# Reading a nanobody interface on a Comamonas DUF4224 protein

Target, a DUF4224 domain-containing protein from Comamonas (possibly one domain of it): MSTFLTPDEIKELTGIARGKAGKTREMLQAATLRTMKIPFFLNAVGRPIVTRHSIEGQAIQEDSTETWEPAFSHG

Starting binder, a nanobody (VHH): EVQLVESGGGVVQPGGSLRLSCAASGSLSSIILAAWYRQAPGKQRELVALILRDGSASSADSVKGRFTISRVNAKDTVYLQMNSLRPEDTALYYCYMWDKYGDSTARYWGQGTLVTVSS

Co-folded model of the target and the binder:
């Protein structure tokens, strides 16, 4: 599917739907992502870009239930 | 159908503590992110804390040092420990979980649990 979070997903995740006090929505969203330690870039128009991998990268490896890791669960 | 159920809200005095809990009513496939949001009357919804599947936890500046999110992987249960509560923490607190299933994602919200901090 999409490699990047959609604008709606970023709005939902950050809780920032609009700008405030002279800061754009995108600036506030980026500030929230930084505070929450979610890796992101800014694109040429200043929108934050978050890859799905940056959120689920380690979780995918830890959650490796693909086919053949039945013996991973040892104490 | 999966539903998130929050609990632990209530009325508490300033300086007090509460622990919110959030549990899924069914089994989720792969929770990649869980979070707590809050919304007070007349304010925008605010991301309060989040935790990734690897256990990395973060909280908003407004609550840093006072609120701690944690997660129990075996039960798909998420907690928010709230200490040193202040009247401005009064809000409806929502649980949020991002579940990944195949090439799709599903995002779940709880209905909210009310926290009131009053003297």
């Amino acid at each position: 599917m999409s490699t990047f979070l959609t604008p709606d997903e970023i709005k939902e995740l950050t809780g920032i739907a609009r700008g405030k006090a002279g800061k754009t929505r995108e600036m506030l969203q980026a500030a929230t992502l930084r505070t929450m330690k979610i890796p992101f870039f800014l694109n040429a128009v200043g929108r934050p870009i978050v890859t799905r991998h940056s959120i689920e990268g380690q979780a995918i490896q830890e959650d490796s239930t693909e086919t053949w890791e039945p013996a991973f669960s040892h104490g | 159908e999966v539903q998130l159920v929050e609990s632990g809200g209530g009325v508490v005095q300033p300086g007090g503590s509460l622990r919110l809990s959030c549990a899924a009513s069914g089994s989720l496939s792969s929770i990649i992110l869980a979070a707590w949001y809050r919304q007070a009357p007349g304010k925008q919804r605010e991301l309060v804390a989040l935790i990734l599947r690897d256990g990395s936890a973060s909280s908003a500046d407004s609550v840093k040092g006072r609120f701690t999110i944690s997660r129990v992987n075996a039960k798909d249960t998420v907690y928010l420990q709230m200490n040193s509560l202040r009247p401005e923490d009064t809000a409806l607190y929502y649980c949020y979980m991002w579940d990944k299933y195949g090439d799709s994602t599903a995002r779940y919200w709880g209905q909210g649990t009310l926290v009131t901090v009053s003297s």

The site combines the target's nonpolar L5, L13, M36, I38 and I55 with its acidic E9, E12 and E56. The nanobody meets it with all three CDR loops and part of its framework. Residues are numbered sequentially along each chain, not by an antibody scheme.

Every structure and binding change here is computed rather than measured. Each round alters the parent sequence, meaning the best design so far, and is compared with it.

## Round 1: Y96P

Problem: What is Y96P, in CDR3, likely to do to binding?

Solution: Likely diminish it greatly. The binder's Y96 lies against target E12 and hydrogen bonds to it, whereas the proline variant cannot be placed reliably on the target. Proline has no hydroxyl to offer the glutamate and may also distort the base of the loop.

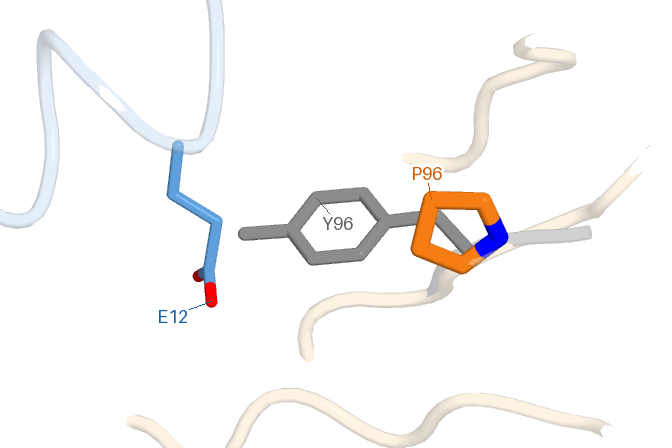
Y96P laid onto the parent's pose near target E12, with the old side chain gray, the new one orange and target residues blue. These views use one predicted model apiece and draw its polar contacts as dashes; the text counts only contacts that most of the models share.

## Round 2: L33F and L50N

Problem: Is the variant with L33F in CDR1 and L50N in CDR2 predicted to bind less well than the parent sequence?

Solution: No, about as well, and the parent stays. Binder L33 touches target L13 and I55; phenylalanine keeps L13 but trades I55 for M36 and I38. Binder L50 touches target M36 and I38; asparagine gives up I38, keeps M36 and hydrogen bonds to its backbone.

Elsewhere, binder Y37 gains contact with target M36, and binder L47 with target T32 and T35. Binder Y37 and S58 lose their hydrogen bonds to the backbone of target E12 and M36, respectively, and binder W98 leaves target E9. Gains and losses seem to cancel, perhaps because the larger ring covers surface that the asparagine vacates.

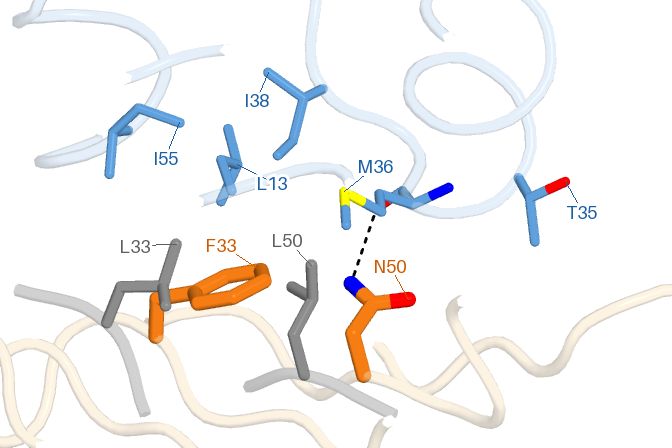
L33F and L50N with target L13, T35, M36, I38 and I55.

## Round 3: L50M

Problem: For the L50M variant, in which direction is binding expected to change?

Solution: Downward: predicted binding deteriorates. The binder's leucine rests on target M36 and I38, but methionine yields no dependable arrangement. Both are hydrophobic, so shape may matter: leucine, like the asparagine of round 2, is compact and branched, while methionine is longer and more flexible.

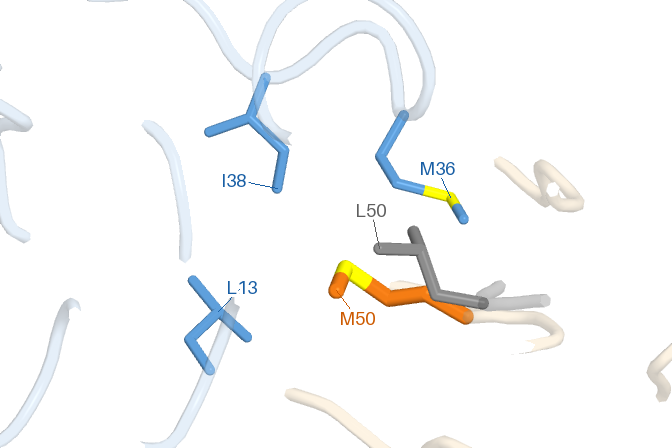
L50M with target L13, M36 and I38.

## Round 4: L50Y

Problem: Would the L50Y variant be a stronger or a weaker candidate for binding?

Solution: Much weaker, the prediction suggests. Tyrosine replaces the leucine facing target M36 and I38, and the position of the binder becomes uncertain. A large, rigid ring probably needs more room than this spot allows.

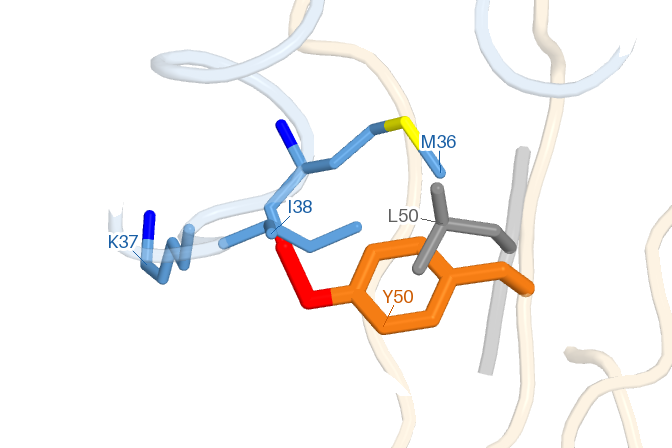
L50Y with target M36, K37 and I38.

## Round 5: W98H

Problem: Predict the effect of W98H, in CDR3, on complex formation.

Solution: Complex formation is predicted to be strongly disfavoured. Binder W98 spreads across target L5, E9 and L13, and no clear binding mode emerges with histidine. The smaller, more polar ring would be a poor substitute for tryptophan's broad face against these leucines.

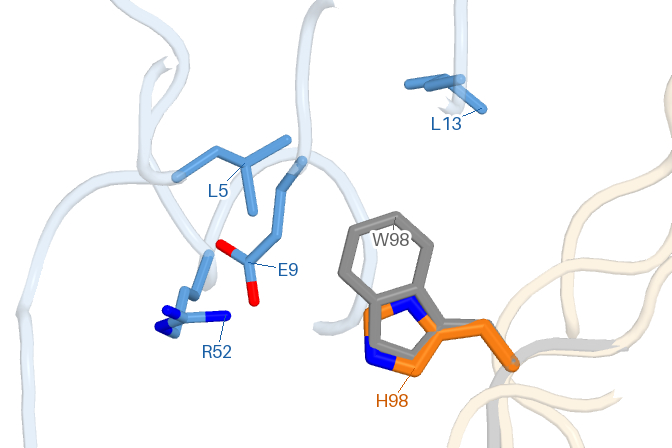
W98H laid onto the parent's pose, with target L5, E9, L13 and R52.

## Round 6: R107Y

Problem: What is R107Y, in CDR3, likely to do to binding?

Solution: Likely diminish it. Binder R107 forms salt bridges with target E9 and E12 and lies against E12. The tyrosine variant has no trustworthy placement, plausibly because a neutral ring cannot balance these neighbouring negative charges.

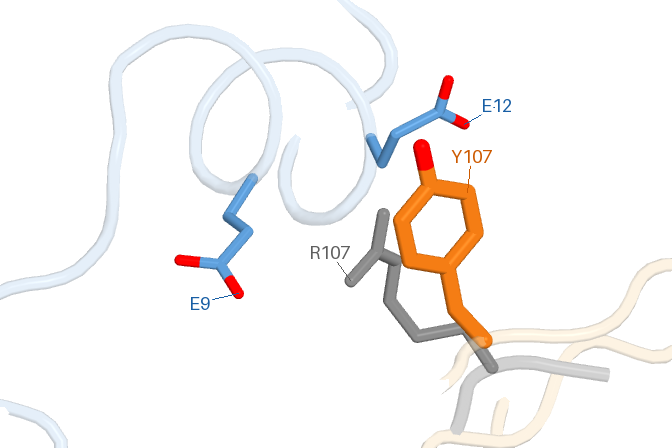
R107Y with target E9 and E12.

## Round 7: S58N

Problem: Is the variant with S58N in CDR2 predicted to bind less well than the parent sequence?

Solution: No, it is predicted to bind better, and it becomes the parent. Binder S58 touches target M36 and hydrogen bonds to its backbone. Asparagine preserves both interactions and also reaches target K37. The slightly longer neutral side chain appears to extend the contact without sacrificing the bond.

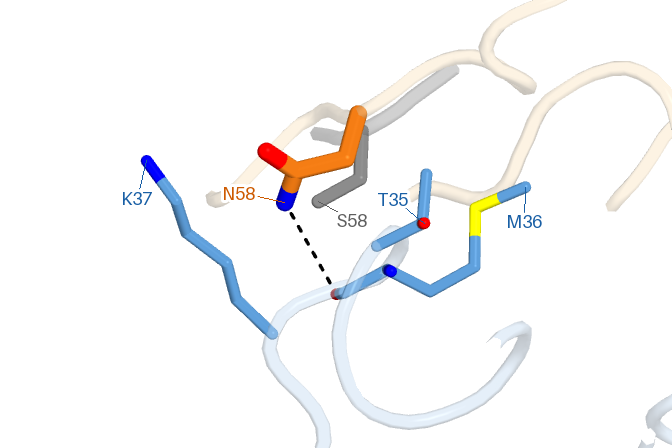
S58N with target T35, M36 and K37.

## Round 8: S59D and K100R

Problem: With S59D in CDR2 and K100R in CDR3, in which direction is binding expected to change?

Solution: There is no clear predicted change, so neither substitution is kept. Binder position 59 only grazes target T35 and M36, as either serine or aspartate. At binder position 100, arginine keeps lysine's contact and salt bridge with target E56, as suits an exchange between positive residues. Binder W98 also picks up contact with target L13, with no evident overall benefit.

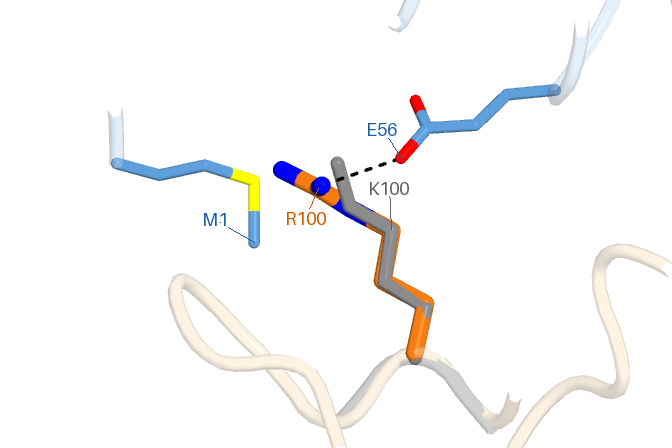
K100R with target M1 and E56, the old binder laid onto the new pose.

## Round 9: L50P

Problem: Would the L50P variant be a stronger or a weaker candidate for binding?

Solution: Far weaker, according to the model. In this parent, binder L50 touches target L13, M36 and I38; with proline, the complex is left unresolved. Proline has less reach and lacks a backbone NH, so it may both uncover this patch and disturb the strand leading into CDR2.

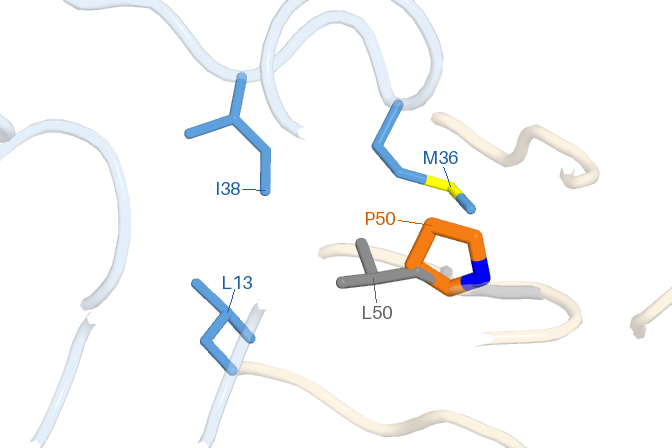
L50P laid onto the parent's pose, with target L13, M36 and I38.

## Round 10: L33Y and S59D

Problem: Predict the combined effect of L33Y and S59D on complex formation.

Solution: Complex formation is predicted to be strongly disfavoured. In the parent, binder L33 sits against target L13 and I55, while binder S59 skims target T35 and M36. The variant has no convincing fit. Since S59D was tolerated alongside K100R, suspicion falls on tyrosine, whose hydroxyl could be awkward in a nonpolar patch. Neither substitution is tested alone, however.

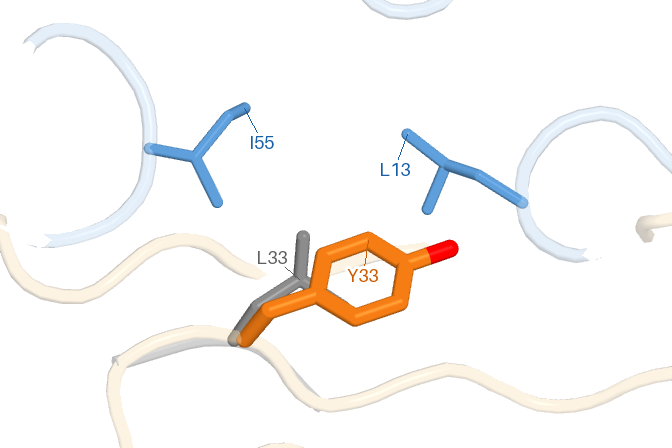
L33Y laid onto the parent's pose, with target L13 and I55.

## Round 11: I32P

Problem: What is I32P, in CDR1, likely to do to binding?

Solution: Likely enhance it, and the substitution is carried forward. Binder I32 touches target I55 and E56, while proline retains only E56. Binder W98 now also meets E56, and binder T105 hydrogen bonds to it, although binder R107 no longer lies snugly against target E12. Proline may shape CDR1 in a way that lets CDR3 close in on E56.

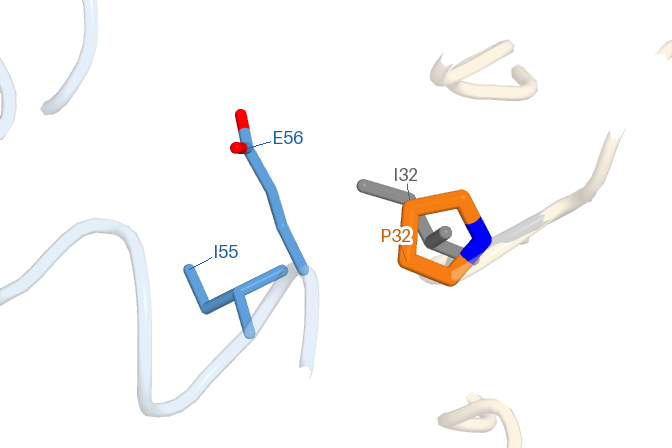
I32P with target I55 and E56.

## Round 12: Y96V

Problem: Is the Y96V variant predicted to bind less well than the parent sequence?

Solution: Yes, far less well. Binder Y96 still touches and hydrogen bonds to target E12, and valine leaves the docking in doubt. Valine normally suits a strand better than proline does, so the similar result in round 1 points to the loss of tyrosine's reach and hydroxyl.

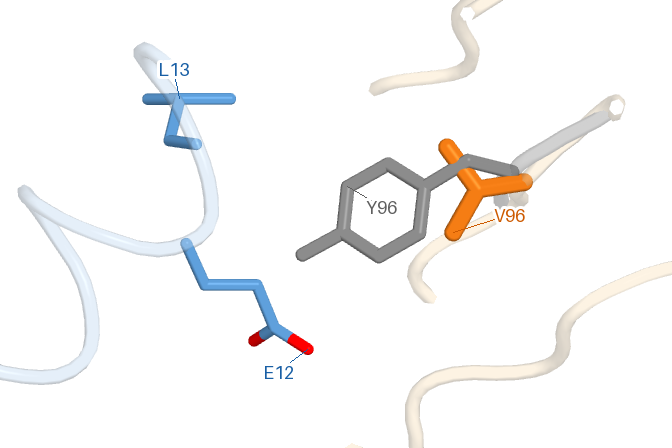
Y96V laid onto the parent's pose, with target E12 and L13.

## Round 13: N58D

Problem: For the N58D variant, in which direction is binding expected to change?

Solution: Sharply downward in the prediction. Binder N58 touches target M36 and K37 and hydrogen bonds to the M36 backbone; the aspartate variant finds no settled position. A nearby lysine might seem to invite an acid. But aspartate, unlike serine or asparagine, normally cannot donate a side-chain hydrogen bond, and its charge would be repelled by a backbone carbonyl, the probable partner.

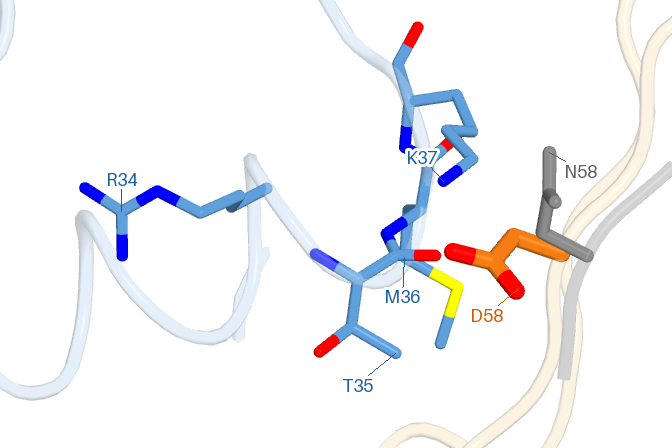
N58D laid onto the parent's pose, with target R34, T35, M36 and K37.

## Round 14: L33G

Problem: Would the L33G variant be a stronger or a weaker candidate for binding?

Solution: Much weaker, the calculation suggests. Glycine removes the binder side chain that meets target L13 and I55, and no reliable complex is modelled. It probably leaves a gap and loosens CDR1. Leucine and, in round 2's pairing, phenylalanine both supply nonpolar bulk here.

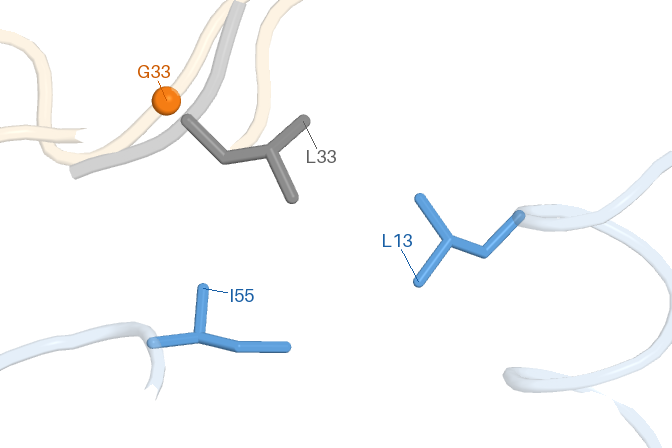
L33G laid onto the parent's pose, with target L13 and I55.

## Round 15: A34T and K100R

Problem: Predict the combined effect of A34T in CDR1 and K100R in CDR3 on complex formation.

Solution: Complex formation is predicted to be favoured, and both substitutions enter the parent. Binder position 34 makes no lasting target contact as alanine or threonine, and R100 keeps lysine's contact and salt bridge with target E56. Binder W98 gains contact with target E9 and a hydrogen bond to E56, while binder W109 loses a hydrogen bond to target E12.

The altered residues' own contacts do not explain the gain, which may be indirect. K100R appeared in round 8 without benefit, but with a different partner and parent, so neither substitution can be credited alone.

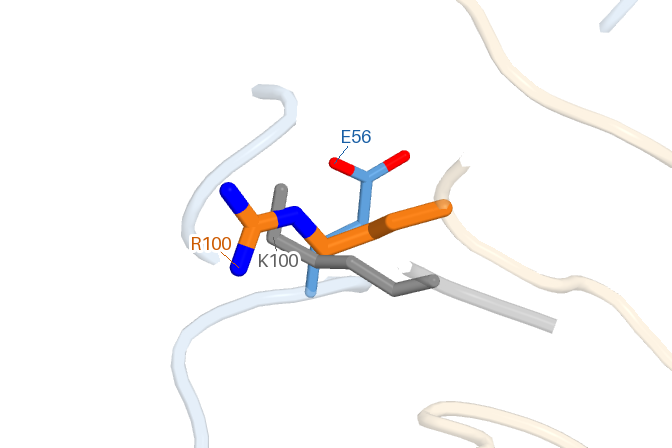
K100R with target E56, the old binder laid onto the new pose.

## Round 16: N58S

Problem: What is N58S likely to do to binding?

Solution: Likely diminish it, so asparagine stays. The binder's serine still touches target M36 and hydrogen bonds to its backbone, but loses K37. This mirrors round 7 and supports the inference that asparagine's extra reach matters.

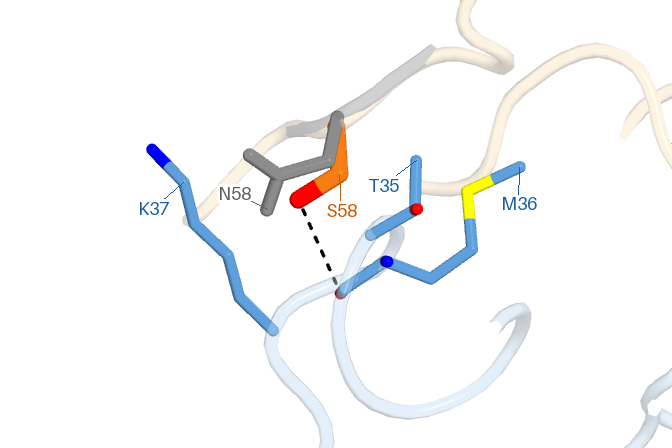
N58S with target T35, M36 and K37.

## The resulting design

The best design overall comes from round 15: EVQLVESGGGVVQPGGSLRLSCAASGSLSSIPLTAWYRQAPGKQRELVALILRDGSANSADSVKGRFTISRVNAKDTVYLQMNSLRPEDTALYYCYMWDRYGDSTARYWGQGTLVTVSS

It carries I32P, A34T, S58N and K100R and is predicted to bind far better than the start, though confidence in its modelled interface is only moderate.

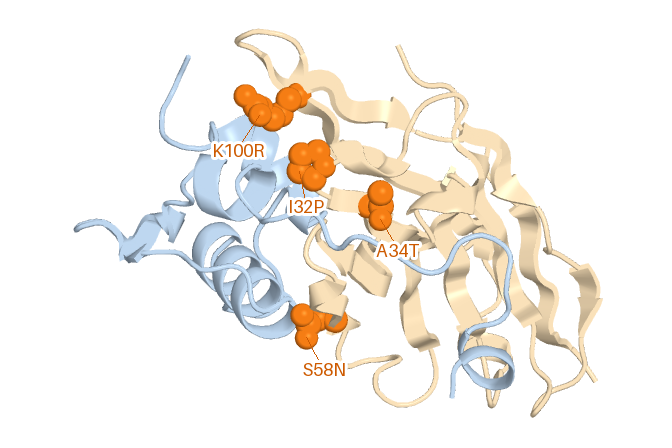
The whole final complex, with the target pale blue, the binder pale orange and side chains that differ from the start as orange spheres.

## What this target wants

At the target's glutamates, the predictions favor positive charge and hydrogen-bond donors: binder Y96 at E12, R107 at E9 and E12, and R100 at E56. The broad ring of binder W98 covers target L5, E9, I55 and E56 in the final model.

On the nonpolar surface, they favor binder L33 against target L13 and I55, and a compact, branched L50 against target M36; F33 with N50 is a comparable pairing. Binder N58 suits the target's M36 backbone and K37, while P32 and the T34–R100 pair seem to help indirectly. Further modelled contacts go untested, including binder Y37 and L47 near target L13 and M36, and binder L52, R53, D54 and N73 along the target's Q58–Q61 loop.

The predictions argue against shrinking binder positions 96 or 98, removing the charge at 107, or placing methionine, tyrosine or proline at 50. They also disfavor aspartate or a return to serine at 58, and glycine, or possibly tyrosine, at 33.